Side-chain replacements in a minibinder against a bacterial target

The target is a bacterial carboxymuconolactone decarboxylase-like domain-containing protein.

Target sequence: MREVPERFLIFCERHPGLAAAYENLAAECRKAGPLGAKDQALAQLGVAVGAQVEGAVRSQARKALDTGLTPDEIRHAIMLSLTTIGFPRMMLALTWAEDLLVEN

Starting binder sequence: MSIWELYEKHLKFRLKVKDPLVKSVLAYIIADYVQVYVENGSLTPEDVKKIVEDHLELYKDELSEEQVEIIKDLMDYMVEVVKNS

Predicted structure:
């Protein structure tokens, strides 16, 4: 059973039209240019890392693994944030991602 | 000992912890270790204790005694790691 944040499920149940419109917009973003699935996953991970949202980093790390990206490729993508968000915040994002990258 | 080695030791301990709230608190603790290290060029046993105690105080109304003990066990481990480096 996949664990999805409770607030997200409640939002989708209460606002199915917004949830559907958001998903359609996301699909259009994925189609808007030439990037393949792995490149898109790395870009989205970078955005989540920069936003410093634990749930987003964990979710994007899981999605990145699903594209076939390796744990080391994902770690590298997070480390690239160092010069933008600083060392402590890069390490925090890395720590969040490690929950998905270390196969426990 | 480098900050990377210190990070790795803390991370390995954290990965064994199952409790979601404790895991979250430990992630913020390691970020604070890194912040202090970046600011001061080092991390002392006193820094480790202060960081952990500040987090325990911040979450005192949300953490059970059992959860606090897990965090204190990590603190004791990391104090020894820092002392021996």
């Amino acid at each position: 059973m996949r664990e999805v944040p409770e607030r997200f499920l409640i939002f989708c149940e209460r606002h199915p039209g917004l949830a559907a419109a958001y998903e359609n917009l996301a699909a259009e973003c994925r189609k808007a240019g030439p990037l393949g699935a792995k490149d898109q996953a790395l870009a989205q991970l970078g955005v989540a890392v920069g936003a410093q949202v634990e749930g987003a980093v964990r979710s994007q790390a899981r999605k990145a693994l699903d594209t076939g990206l390796t744990p080391d490729e994902i770690r590298h993508a997070i480390m690239l944030s160092l010069t933008t968000i600083g060392f402590p915040r890069m390490m925090l994002a890395l720590t969040w991602a490690e929950d998905l990258l270390v196969e426990n | 000992m480098s900050i990377w080695e210190l990070y790795e030791k803390h991370l390995k301990f954290r990965l064994k912890v199952k409790d979601p709230l404790v895991k979250s608190v430990l992630a913020y603790i390691i970020a604070d270790y890194v912040q202090v290290y970046v600011e001061n060029g080092s991390l002392t046993p006193e820094d480790v204790k202060k960081i952990v105690e500040d987090h325990l105080e911040l979450y005192k109304d949300e953490l059970s005694e059992e959860q606090v003990e897990i965090i204190k066990d990590l603190m004791d481990y990391m104090v020894e790691v820092v002392k021996n480096s």

Every structure and effect described here is computed rather than measured, with outcomes resting on a prediction model's score for the interface.

The first mutant carries R14P in helix 1 of the binder, and it is predicted to be damaging. In the starting design, which is the initial reference, R14 lies against the target's T95 and forms a salt bridge with D99. The mutant has no reliable modelled pose. Proline cannot pair with a carboxylate and also disrupts helices, so either defect could be responsible.

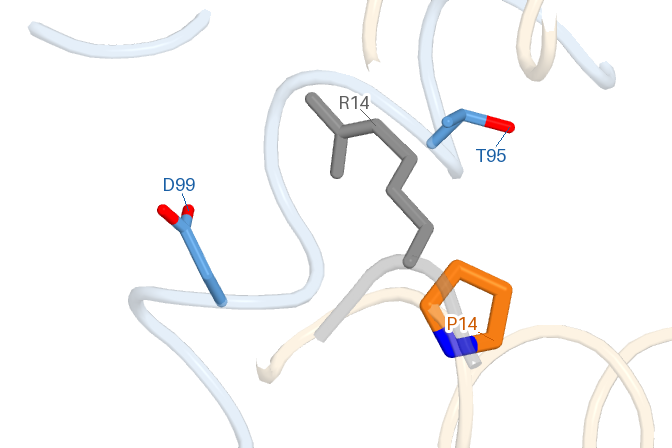
R14P is shown near T95 and D99, with the old side chain in gray, the new one in orange and target residues in blue. Here and below, any dashes link polar atoms that lie close in one sampled model; the description keeps to bonds found in a majority of the models.

Q35R, in helix 2, is predicted to be tolerated, with no real change in binding. Glutamine and arginine both rest against the target's P88, probably through their aliphatic stems. The reference keeps Q35.

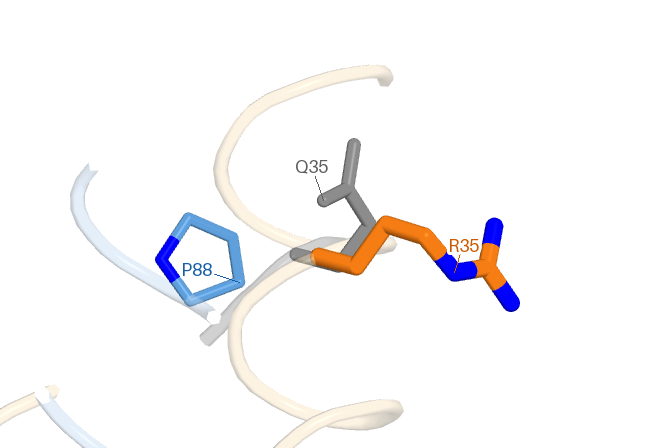
Q35R is shown beside target residue P88.

With Y28R, also in helix 2, predicted affinity rises. The tyrosine lies against the target's L92 and W96, whereas the arginine only grazes them. The contacts do not explain the gain, though they suggest that a ring is unnecessary here. This mutant becomes the reference.

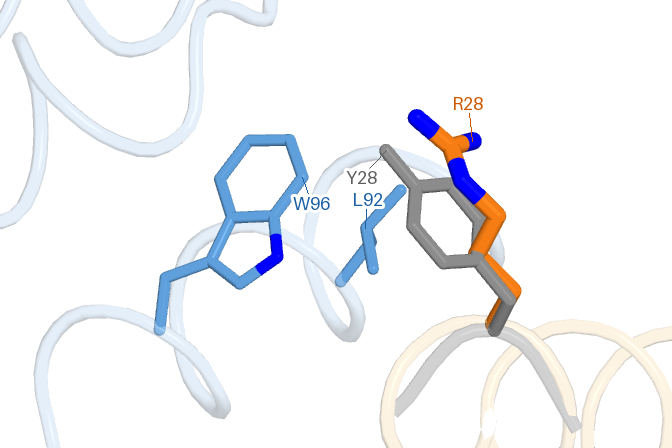
Y28R is shown with target residues L92 and W96.

The replacement Y7W in helix 1 is expected to help. Tryptophan preserves the tyrosine's contacts with the target's M91 and L94 and its hydrogen bond to T95, and it also reaches E98. The binder's W4 now meets L94 as well. The larger ring appears to cover more of this surface without giving up a polar partner, and W7 is carried forward.

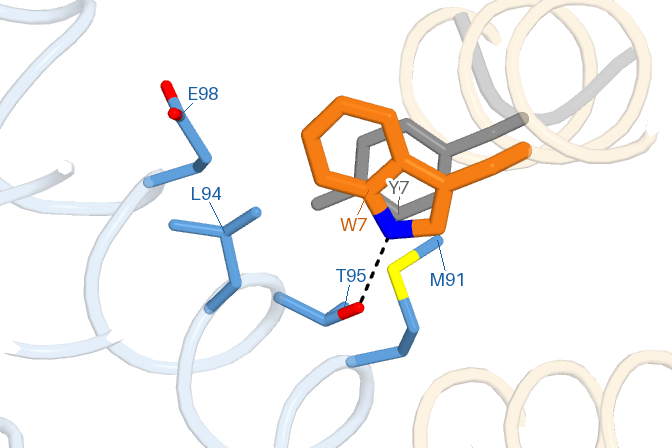
Y7W is shown with target residues M91, L94, T95 and E98.

Computed binding goes down with R14M. Methionine still touches the target's T95, but it loses the arginine's hydrogen bond to that residue's backbone and the salt bridge with D99. A new contact between the binder's L15 and D99 does not make up the difference. Position 14 seems to need a polar tip as well as bulk, and R14 stays.

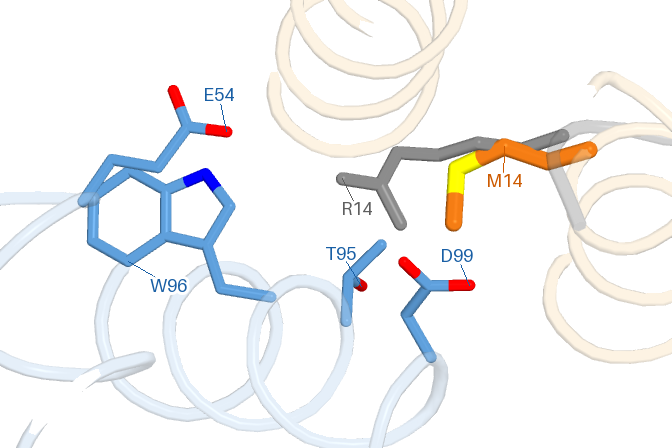
R14M is shown among target residues E54, T95, W96 and D99.

L11E, in helix 1, is predicted to be severely damaging. Leucine rests against the target's E98, while glutamate gives up that contact and merely brushes T95. The binder's R14 also stops packing against T95, although L15 picks up E98. A likely cause is repulsion between the new carboxylate and the target's acidic E98 and D99. The mutant is discarded.

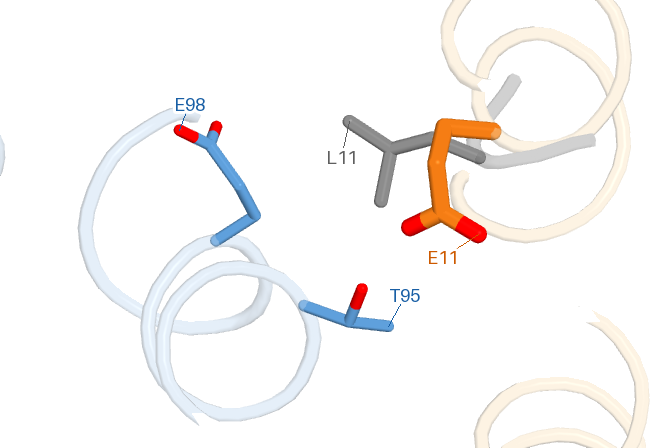
L11E is shown with target residues T95 and E98.

Predicted affinity falls sharply with A27V in helix 2. The alanine lies just within reach of the target's L92, T95 and W96, and the valine mutant yields no dependable pose. Its two extra methyl groups may be too much for the space between the partners. The reference retains A27.

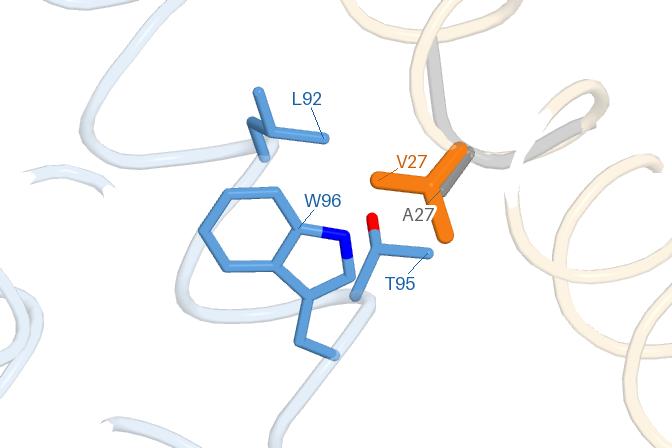
A27V, laid onto the earlier design's pose, is shown with target residues L92, T95 and W96.

The I30F mutant, altered in helix 2, is superior by the score. Isoleucine sits against the target's T95, whereas phenylalanine makes only a glancing contact with M91, and the binder's A27 now settles against T95. The benefit may therefore come from a shift in the surrounding packing more than from the ring's own contacts. F30 joins the reference.

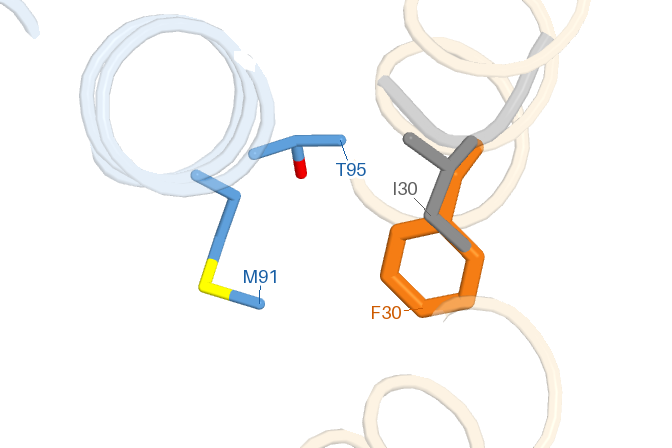
I30F is shown with target residues M91 and T95.

Combining L11E, R14A and L15K in helix 1 is expected to hurt badly. In the reference these positions contact the target's E98, T95, D99 and V102, but the mutant cannot be placed on the target with confidence. L11E is already very unfavorable alone, so the shares of the other two replacements are unknown. None is kept.

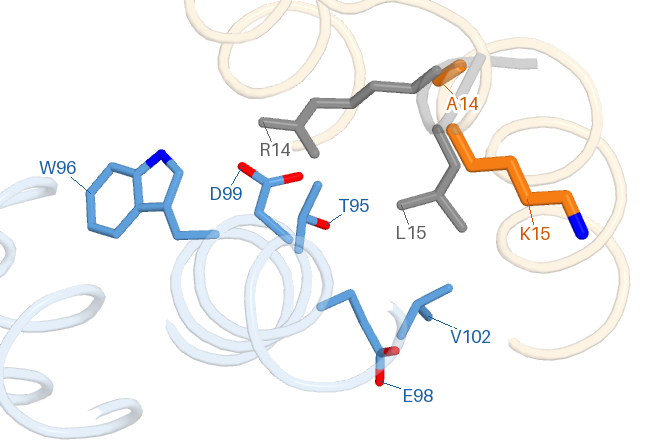
R14A and L15K, laid onto the earlier design's pose, are shown with target residues T95, W96, E98, D99 and V102.

Together, H10F, R14Y and Q35R are predicted to be advantageous. F10 lightly touches the target's T95, where histidine had no stable partner. Y14 keeps the packing on T95 and trades the arginine's salt bridge and backbone bond for hydrogen bonds to the target's R58 and D99. R35 stays against P88, and the binder's W4 and L15 gain contacts with M79 and D99, respectively.

A hydroxyl can both donate and accept hydrogen bonds, which plausibly suits a site between a basic and an acidic residue. Q35R alone made little difference earlier, which points toward the helix 1 pair, but no mutant separates those two. All three replacements enter the reference.

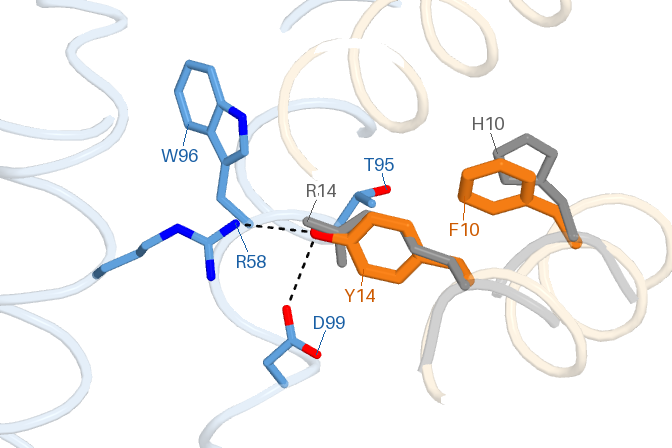
R14Y and H10F are shown with target residues R58, T95, W96 and D99.

A mutant bearing L15N, D19E and A31V is far inferior by the score. Leucine at position 15 lies against the target's D99 and V102, but asparagine only skims these and E98. Position 19, in a loop, has no lasting target contact in either form, and V31 adds P88 to the alanine's contact with L92. Meanwhile the binder's Y14 loses both hydrogen bonds and W4 loses M79. Poorer packing at 15 or crowding at 31 could have shifted the binder, and the set is dropped.

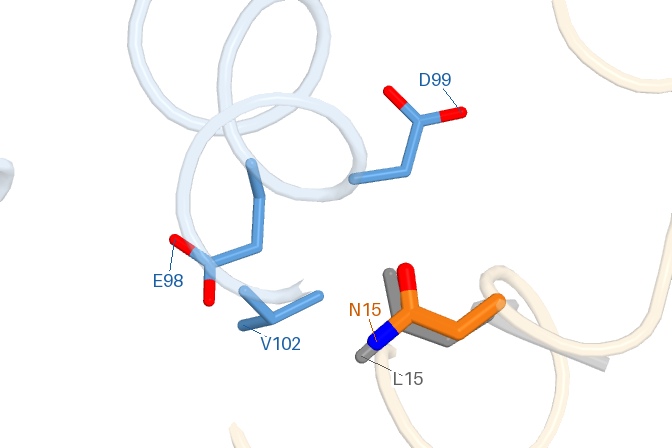
L15N is shown with target residues E98, D99 and V102.

When L11M, K23L and R28V are made together, computed binding drops steeply. No trustworthy pose emerges. The replacements alter the side chain that meets the target's E98, remove the lysine that pairs with D99, and put a branched residue near L92 and W96. The missing salt bridge is a reasonable suspect, but it is not tested alone. The reference is unchanged.

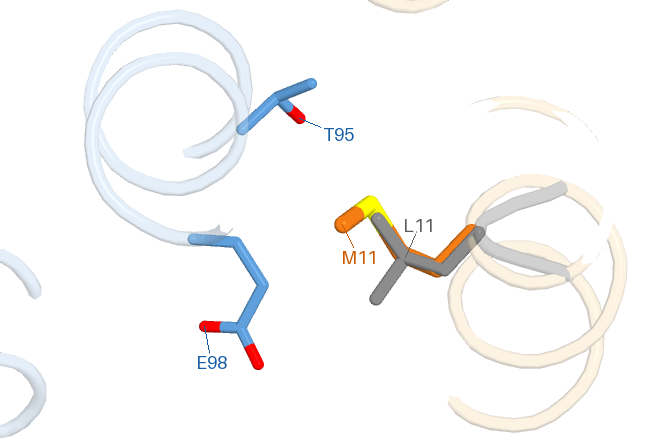
L11M, laid onto the earlier design's pose, is shown with target residues T95 and E98.

Restoring tyrosine with W7Y is expected to hurt. Y7 keeps the target's M91 and L94 and engages T95 more fully, adding a hydrogen bond to its backbone, and the binder's F10 also moves closer to T95. However, position 7 no longer reaches E98, and Y14 loses its bond to the target's R58. The broader ring again seems to be the better fit, so W7 remains.

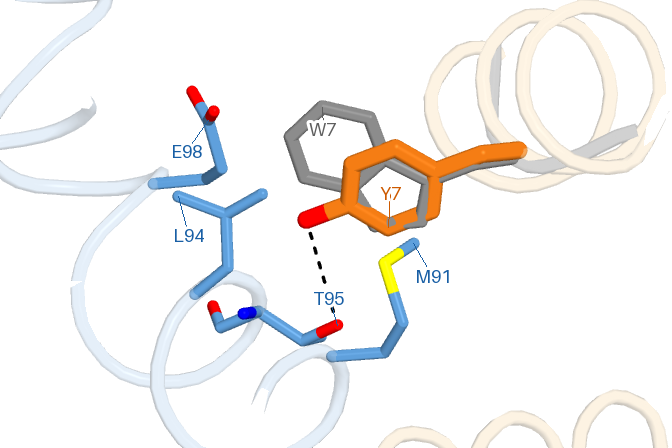
W7Y is shown with target residues M91, L94, T95 and E98.

R35P lowers predicted affinity. Proline touches the target's P88 just as arginine does, but the binder's W4 loses M79. Since glutamine and arginine perform alike here, the likelier problem is proline's effect on the backbone of helix 2. R35 is retained.

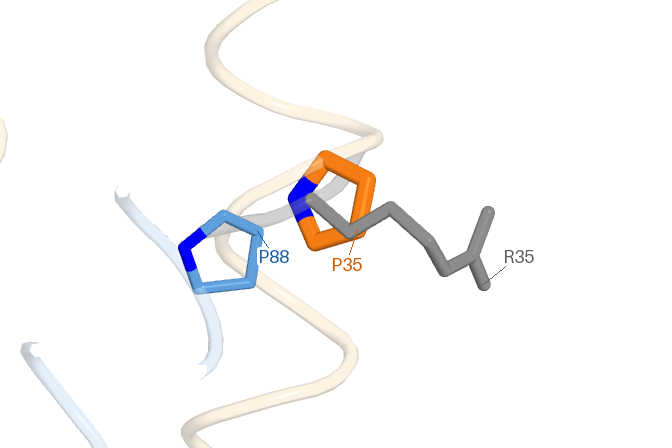
R35P is shown beside target residue P88.

W4Y, near the start of helix 1, is predicted to be damaging. The tryptophan nestles among the target's M79, F87, M90, M91 and L94, whereas tyrosine holds no consistent contact. The binder's V38 also parts from F87. A smaller ring with a hydroxyl apparently suits this hydrophobic patch poorly, and the reference keeps W4.

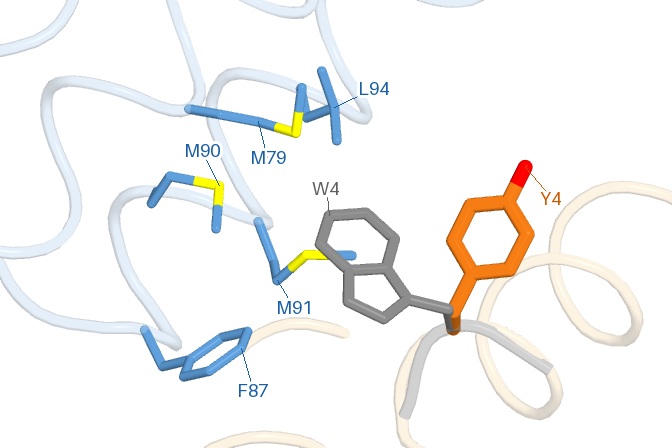
W4Y is shown with target residues M79, F87, M90, M91 and L94.

L21Q, in helix 2, leaves computed binding essentially unchanged. Leucine touches R2 in the target's N-terminal loop, and glutamine finds no regular partner. That contact seems to contribute little. With no clear gain, L21 stays.

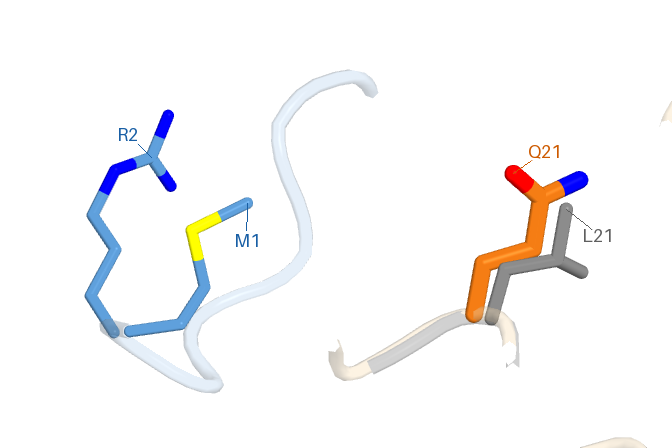
L21Q is shown with target residues M1 and R2.

The helix 1 replacement I3F is expected to hurt greatly. Phenylalanine keeps the isoleucine's contact with the target's F87 and adds M91, but the binder's neighboring W4 loses M79, M90 and L94. The new ring probably pushes the tryptophan out of its patch, gaining one contact at the expense of more valuable ones. It is not adopted.

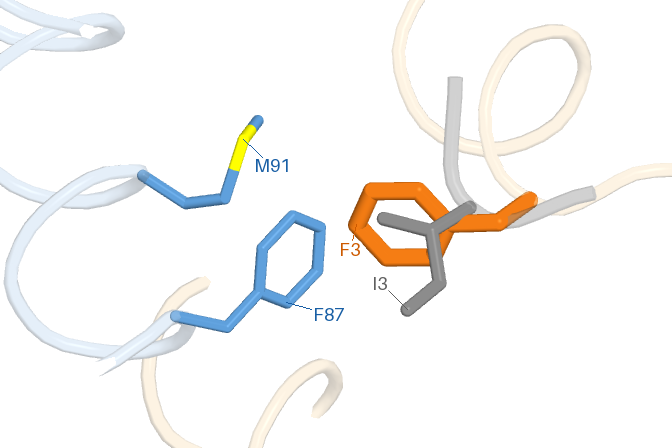
I3F is shown with target residues F87 and M91.

With W7R, L21D and F30I combined, predicted affinity falls a long way. R7 keeps the target's M91 and L94 and the hydrogen bond to T95, and it forms a salt bridge with E98. D21 loses the leucine's contact with the target's R2, while I30 returns to packing on T95. The binder's Y14 gains a bond to the T95 backbone, yet W4 again loses M79, M90 and L94. The added polar contacts do not appear to offset the lost hydrophobic packing, although no single replacement can be blamed. The mutant is set aside.

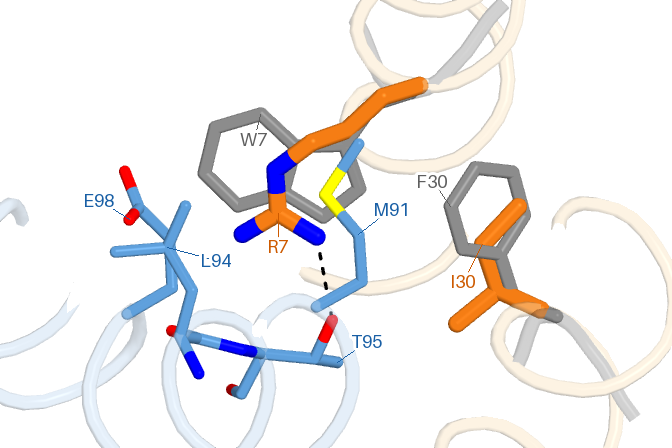
W7R and F30I are shown with target residues M91, L94, T95 and E98.

The best design overall carries Y7W, H10F, R14Y, Y28R, I30F and Q35R. It is far superior to the starting design by the score, and its interface is predicted with confidence.

Final binder sequence: MSIWELWEKFLKFYLKVKDPLVKSVLARIFADYVRVYVENGSLTPEDVKKIVEDHLELYKDELSEEQVEIIKDLMDYMVEVVKNS

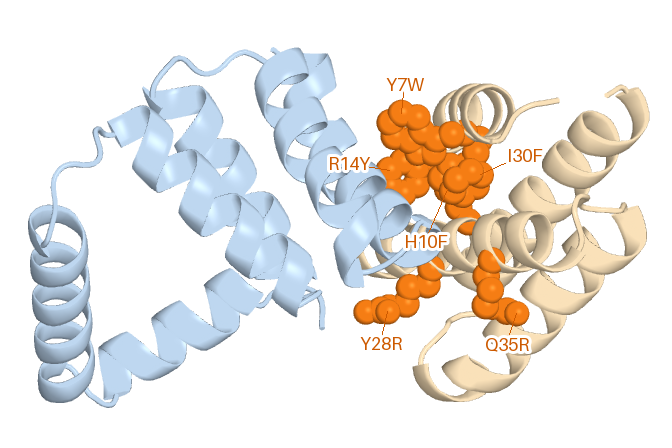
The final complex is shown with the target in pale blue, the binder in pale orange and the side chains that differ from the start as orange spheres.

The predictions favor a binder that covers the target's hydrophobic patch of M79, F87, M90, M91 and L94 with tryptophans at positions 4 and 7. The binder's I3, V34 and V38 complete the packing around F87. Toward the target's acidic E98 and D99, the preferred design has leucines at 11 and 15, lysine at 23, and a long side chain with a polar tip at 14, where tyrosine links the target's R58 and D99. In helix 2, the predictions favor a small residue at 27, arginine over tyrosine at 28, and phenylalanine over isoleucine at 30. Positions 21 and 35 each accept glutamine with little computed effect.

They disfavor proline at the helical positions 14 and 35, a negative charge at 11, a purely nonpolar side chain at 14, and extra bulk at 3 or 27. An added contact or salt bridge is not expected to pay off when it comes with the loss of W4's hydrophobic packing.